How can a small protein cover an oily surface while satisfying the polar groups scattered through it? That was the problem posed by this site on a cyclic nucleotide-binding domain-containing protein from Chryseobacterium, where phenylalanines and leucines lay beside glutamates and loop backbone.

The target sequence: MIFNEELLLSLGAEMQTYKANEVIFTEGGQPNYFYQIIHGSVKLNNYQEDGREFIHSVPFKGHCFGETFLFSEVPYPINAIALEDSDILRLPKLKFLAF

The starting design, a helical minibinder of 74 residues: MEKKEYVKLLDEAEDDLEEFLRIYKEYDKAWLKIFEENGISFKNRYSYIQKNGYGIGGVVSEFLEKYLAKKAQQ

In silico complex, binder last:
Amino acid sequence: MIFNEELLLSLGAEMQTYKANEVIFTEGGQPNYFYQIIHGSVKLNNYQEDGREFIHSVPFKGHCFGETFLFSEVPYPINAIALEDSDILRLPKLKFLAF
Amino acid sequence: MEKKEYVKLLDEAEDDLEEFLRIYKEYDKAWLKIFEENGISFKNRYSYIQKNGYGIGGVVSEFLEKYLAKKAQQ
Repeated sequence: MIFNEELLLSLGAEMQTYKANEVIFTEGGQPNYFYQIIHGSVKLNNYQEDGREFIHSVPFKGHCFGETFLFSEVPYPINAIALEDSDILRLPKLKFLAF
Repeated sequence: MEKKEYVKLLDEAEDDLEEFLRIYKEYDKAWLKIFEENGISFKNRYSYIQKNGYGIGGVVSEFLEKYLAKKAQQ
């Protein structure tokens, strides 16, 4: 799903830049943002107790991620990690709801 | 209620934020109960949902699109 970038910016979304392998959010973190990838790609994974990585998906340019947890009262069950240098719009949940 | 019924109800909420949030909370509770009853650790919850076919990502995205479009017209 691709949201209109001008709309997101008008609602207060801010462009964030991430380097390859930089963590965007972590398992156990609080879902506070909607994210849409403008350039680059992200892996959504988690780690088992023994350290094994399990990659669930790899959203890229135009895709959003993290939205499924946005209204949940439970922590993120997964990590979001930039796979390459990436430009990502993020919109705070509170700006969305105050709208 | 079955998890697929929650997906249908969420879709039927269209752009009604209060109704969407009410159903979403019940969906969350239903999954939390399943995780507890089946001993699904926090680490395995997301995989369990995806394997059992009741994720709501598309419905949440569609709601957000409708809701934001409606508010942009006001």

All structures and outcomes here were computed, so every effect on binding is a prediction.

## Design 1: Tyr67Arg

In a word, the prediction for Tyr67Arg was neutral. In helix 4, tyrosine had rested against target Phe96 and Phe99. Arginine gave up Phe96 but kept Phe99 and hydrogen-bonded to its backbone, perhaps an even trade. The starting design remained the parent, our best so far.

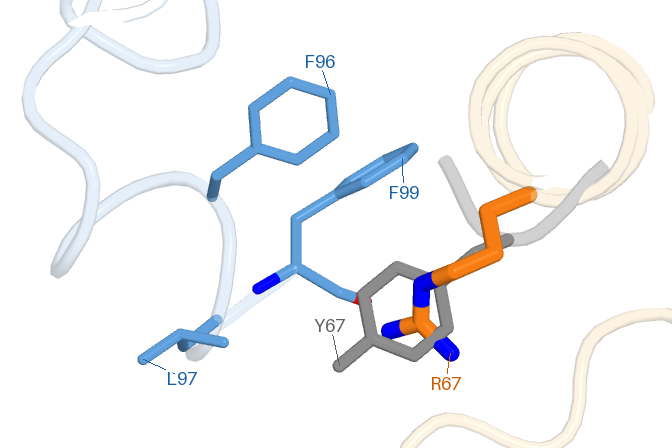
Tyr67Arg near target Phe96 and Phe99, with the old side chain gray, the new one orange and target residues blue. In every panel, a dashed line is a polar contact in that particular model; only those that persist from model to model count as bonds in the text.

## Design 2: Gln50Thr

With Gln50Thr, the binder was expected to bind about as tightly. Neither side chain at this helix 3 position made lasting contact with the target, and the parent stayed.

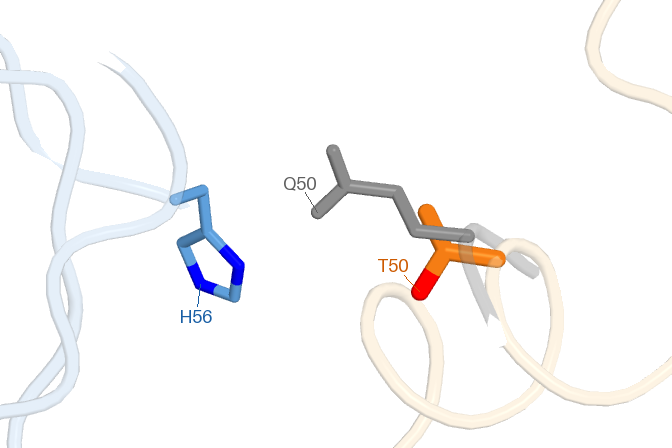
Gln50Thr, shown with target His56.

## Design 3: Arg45Tyr + Ser61Leu

The predicted effect of Arg45Tyr + Ser61Leu was strongly unfavorable. In the parent, Arg45 in helix 3 had no steady target partner, while Ser61 in helix 4 touched target Met1 and hydrogen-bonded to target Glu67. The variant could not be placed reliably, leaving no new contacts to explain the loss, and it was dropped.

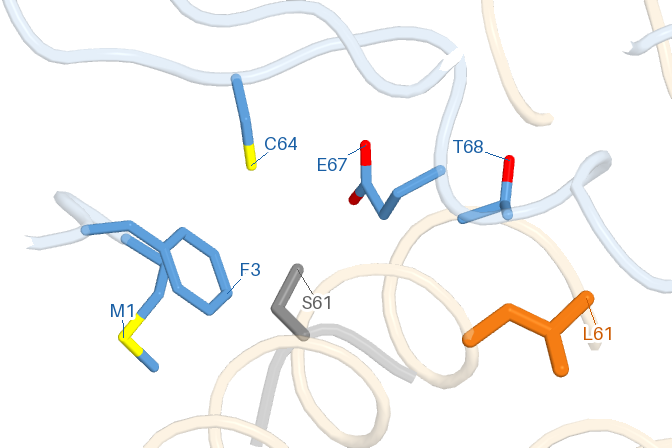
Ser61Leu laid onto the parent's pose, with target Met1, Cys64 and Glu67.

## Design 4: Ser61Leu + Leu68Phe

The computed verdict on Ser61Leu + Leu68Phe was improved binding. Leucine traded serine's contacts for packing against target Cys64 and Glu67. Farther along helix 4, phenylalanine kept target Phe3, Leu11 and Phe96, lost Phe99, and reached Leu8 and Leu91. Burying more nonpolar surface may have helped, and this became the parent.

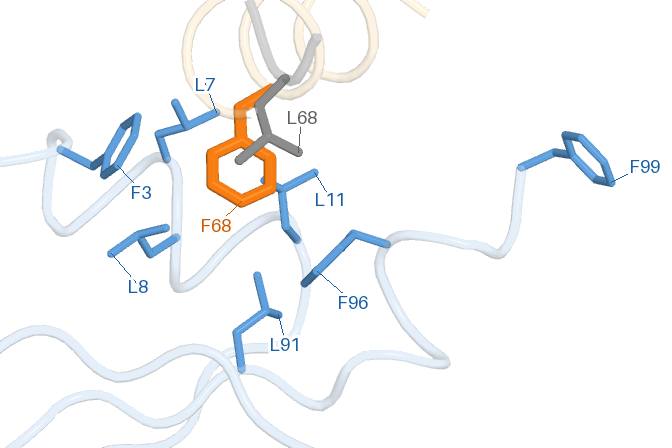
Leu68Phe among target Phe3, Leu8, Leu11, Leu91 and Phe96.

## Design 5: Phe68Leu

Introducing Phe68Leu gave essentially no shift in predicted binding. The restored leucine lost target Leu8 but held the rest of that hydrophobic cluster. So the ring seemed dispensable, pointing to Ser61Leu as the likelier source of the previous gain. The parent kept Phe68.

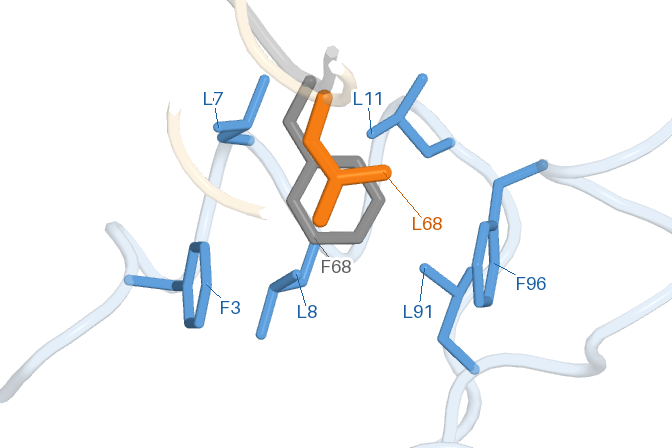
Phe68Leu, with target Phe3, Leu8, Leu11, Leu91 and Phe96.

## Design 6: Leu21Trp + Lys43His

Leu21Trp + Lys43His made the modeled binder bind much as before. In helix 2, tryptophan kept target Phe71, hydrogen-bonded to its backbone and reached target Leu97. In helix 3, histidine replaced lysine's salt bridge to target Glu27 with a hydrogen bond and lost the bonds to target Asn46 and Tyr47. Gains and losses may have canceled, and the parent stood.

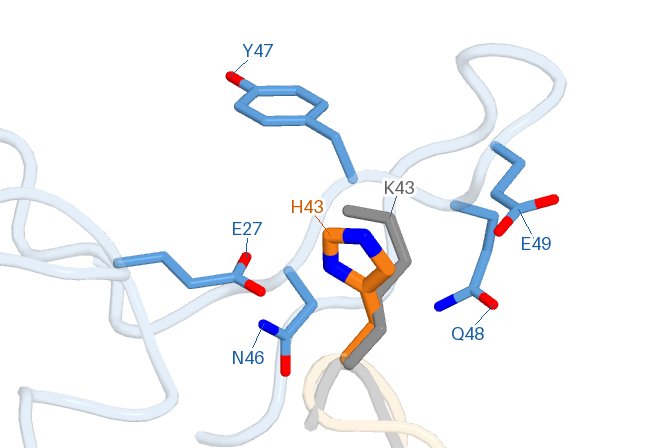
Lys43His beside target Glu27, Asn46 and Tyr47.

## Design 7: Asp28Glu + Lys43Arg

Summed up in a word, Asp28Glu + Lys43Arg was predicted to be better. The longer glutamate in helix 2 kept the hydrogen bond to target Ser72 and reached target Val74 and the Glu73 backbone. Arginine surrendered the salt bridge to target Glu27 but kept the Asn46 and Tyr47 bonds, bonded to the Gln48 backbone and lay against Gln48 and Glu49. Extra reach plausibly suited these loops, though neither edit was isolated. Both entered the parent.

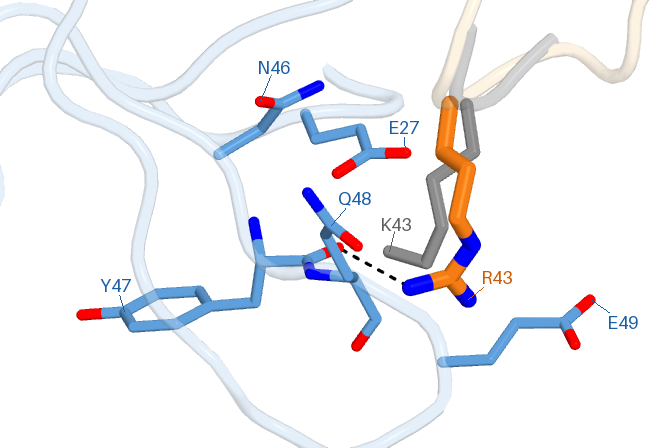
Lys43Arg, with target Glu27 and Asn46 through Glu49.

## Design 8: Leu64Ser + Glu65Val

With Leu64Ser + Glu65Val, the binder was expected to bind far less tightly. Its Leu64, in helix 4, had nestled among target Phe3, Phe34, Leu70 and Phe96; serine retained only Phe3 and Phe96. Next door, valine lost target Met1. A small polar group in that oily cluster was the likelier culprit, but neither edit was tried alone or kept.

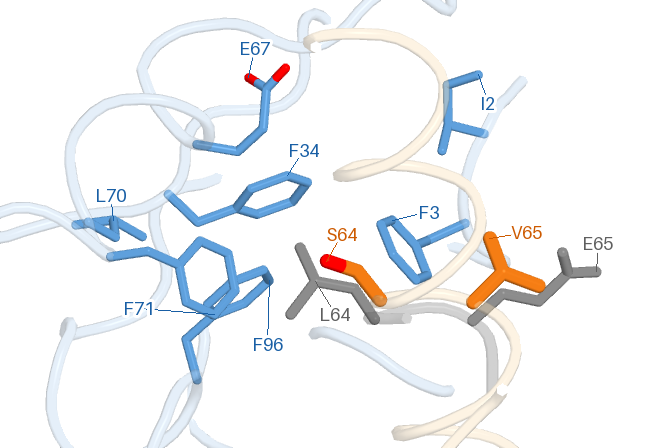
Leu64Ser + Glu65Val near target Phe3, Phe34, Leu70 and Phe96.

## Design 9: Phe20Leu + Arg43Asn

Phe20Leu + Arg43Asn had a sharply unfavorable computed effect. The parent's Phe20, in helix 2, had met target Phe71, and its Arg43 had run along target Asn46 through Glu49. Smaller side chains might have fallen short, but without a trustworthy pose that remained a guess. The parent stayed.

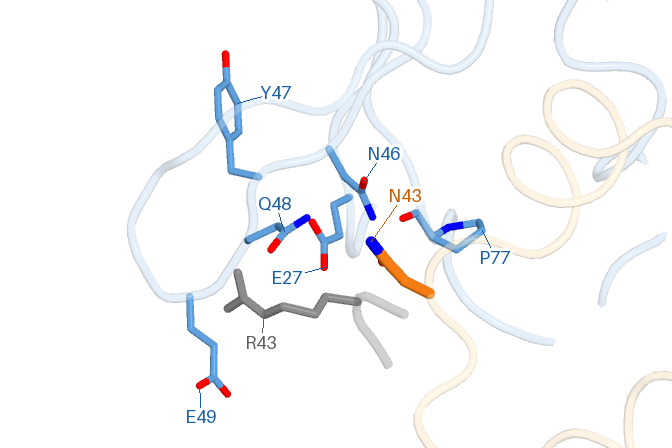
Arg43Asn laid onto the parent's pose, beside target Asn46 through Glu49.

## Design 10: Lys71Ile

For Lys71Ile, the modeled verdict was improved binding. Near the end of helix 4, lysine had only grazed target Leu11, whereas isoleucine settled against target Leu11, Phe96 and Phe99. A branched hydrocarbon presumably suited this nonpolar patch better than a charged side chain. This became the parent.

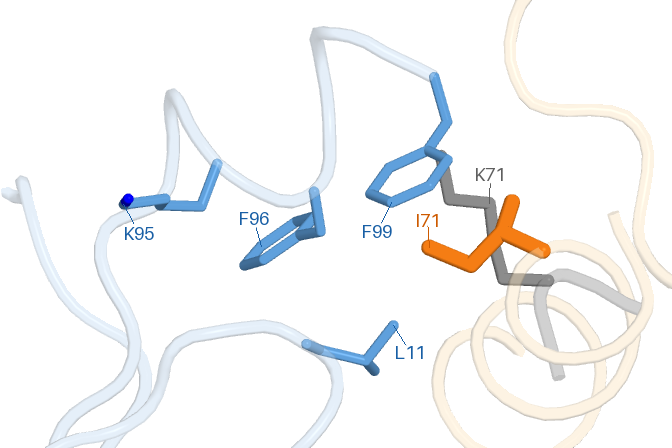
Lys71Ile among target Leu11, Phe96 and Phe99.

## Design 11: Ser47Gly + Ile49Leu

Introducing Ser47Gly + Ile49Leu brought an improvement in predicted binding. In helix 3, glycine, like serine, merely brushed target His56, while leucine found target Phe69 where isoleucine had lacked a steady partner. Binder Trp31 also reached that ring, and the binder's Gly57 backbone hydrogen-bonded to target Thr68, suggesting that the interface had resettled. Both edits joined the parent.

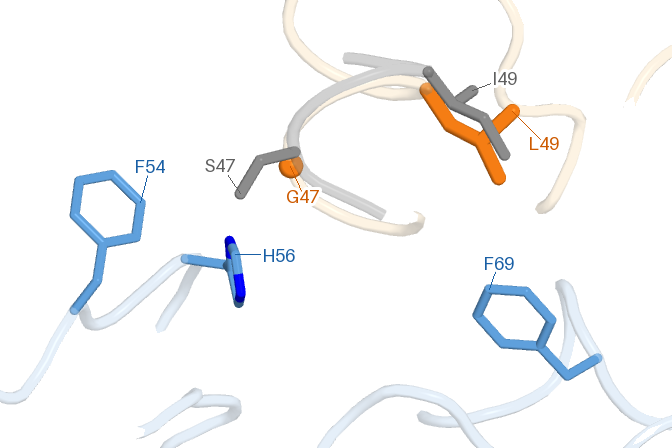
Ser47Gly + Ile49Leu, with target Phe54, His56 and Phe69.

## Design 12: Leu21Met + Tyr24Phe

Leu21Met + Tyr24Phe made the modeled binder bind worse. Both helix 2 positions still touched target Phe71, but removing the tyrosine hydroxyl cost a hydrogen bond to the target's Thr68 backbone. Binder Gly57 lost its bond to that residue too. Those polar losses may have mattered, and the pair was discarded.

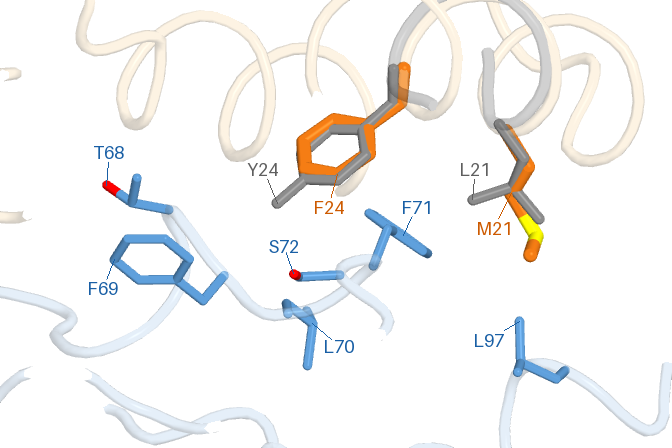
Leu21Met + Tyr24Phe near target Thr68, Phe71 and Ser72.

## Design 13: Arg45Tyr + Val60Thr

In short, the prediction for Arg45Tyr + Val60Thr was much worse. The parent's Arg45 had skimmed target Val74 and Pro77, and its Val60, in helix 4, had pressed against target Glu67 and Phe71. No dependable pose emerged to explain the decline, and the parent stood.

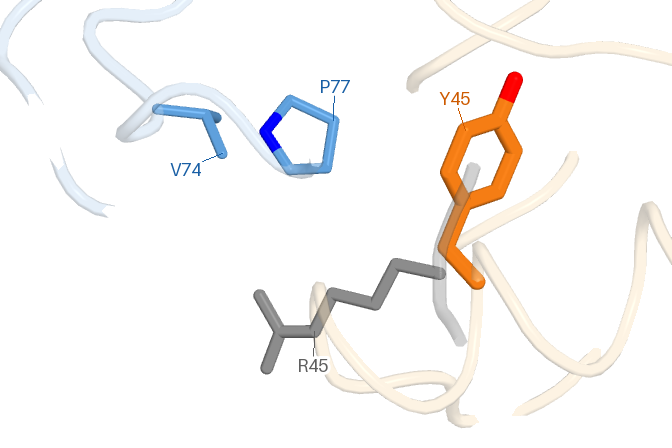
Arg45Tyr, shown with target Val74 and Pro77.

## Design 14: Phe42Arg + Lys66Arg

With Phe42Arg + Lys66Arg, binding was expected to be about as tight. In helix 3, binder Arg42 lost phenylalanine's packing against target Pro75 and Tyr76 but formed a salt bridge with target Glu27, possibly compensating. Binder position 66, in helix 4, had no steady target contact either way. The parent was unchanged.

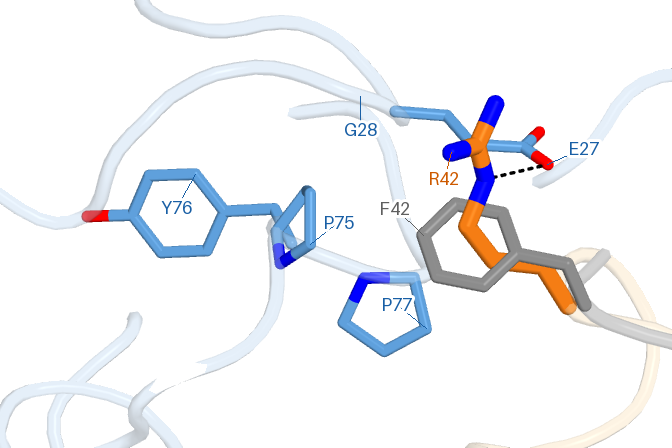
Phe42Arg beside target Glu27, Pro75, Tyr76 and Pro77.

## Design 15: Leu21Met + Asn38Lys

The computed effect of Leu21Met + Asn38Lys was unfavorable. Methionine still met target Phe71, and binder position 38, also in helix 2, stayed disengaged, so local contacts explained little. Elsewhere, binder Trp31 and Leu49 lost target Phe69, and binder Gly57 again lost target Thr68. The methionine shared with design 12 was a suspect, and neither edit was kept.

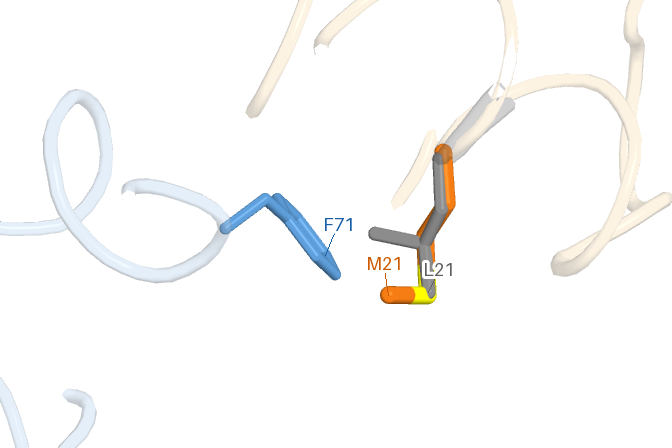
Leu21Met next to target Phe71.

## Design 16: Val60Thr + Lys66Arg

The predicted verdict on Val60Thr + Lys66Arg was worsened binding. Threonine kept valine's contacts with target Glu67 and Phe71 but brought a hydroxyl to them, while binder Glu28 and Gly57 lost their hydrogen bonds to target Glu73 and Thr68, respectively. Since Lys66Arg made no steady contact and had been tolerated earlier, threonine seemed the likelier cause. The parent stayed.

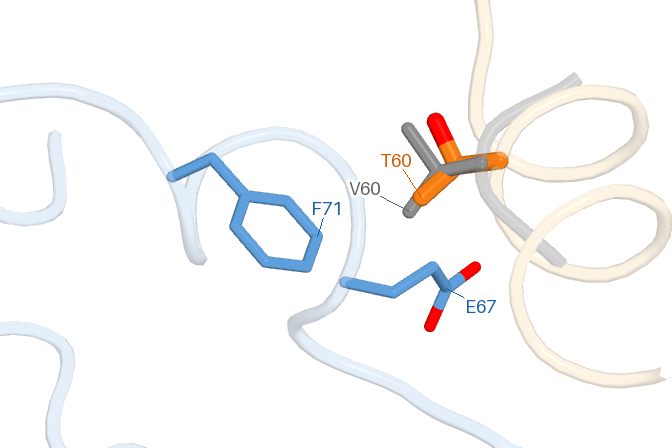
Val60Thr, with target Glu67 and Phe71.

## What the predictions favored

The best overall was design 11, predicted to bind far better than the start. It carried Asp28Glu + Lys43Arg + Ser47Gly + Ile49Leu + Ser61Leu + Leu68Phe + Lys71Ile.

Its sequence: MEKKEYVKLLDEAEDDLEEFLRIYKEYEKAWLKIFEENGISFRNRYGYLQKNGYGIGGVVLEFLEKYFAKIAQQ

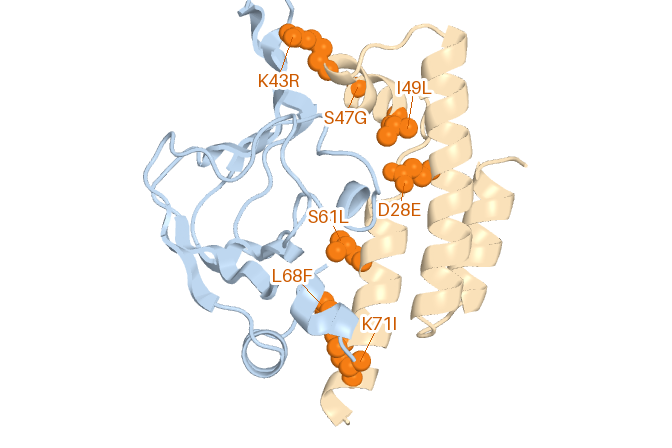
The final complex, with the target pale blue, the binder pale orange and side chains changed from the start as orange spheres.

So what did this target want? The predictions favored a nonpolar face on binder helix 4: valine at 60, leucines at 61 and 64, phenylalanine or leucine at 68, and isoleucine at 71. Alongside it, binder Phe20, Leu21 and Tyr24 covered target Phe71, while binder Trp31, Tyr46 and Leu49 covered target Phe69.

For the polar groups, the predictions favored long hydrogen-bonding side chains, binder Glu28 and Arg43, reaching the target's loop backbone, with binder Tyr24 and Gly57 holding target Thr68.

The warnings all came from paired edits, so individual blame remained uncertain. Within that limit, the predictions argued against binders with polar residues at 60 or 64, tyrosine at 45, methionine at 21, no hydroxyl at 24, or smaller side chains at 20 and 43 together.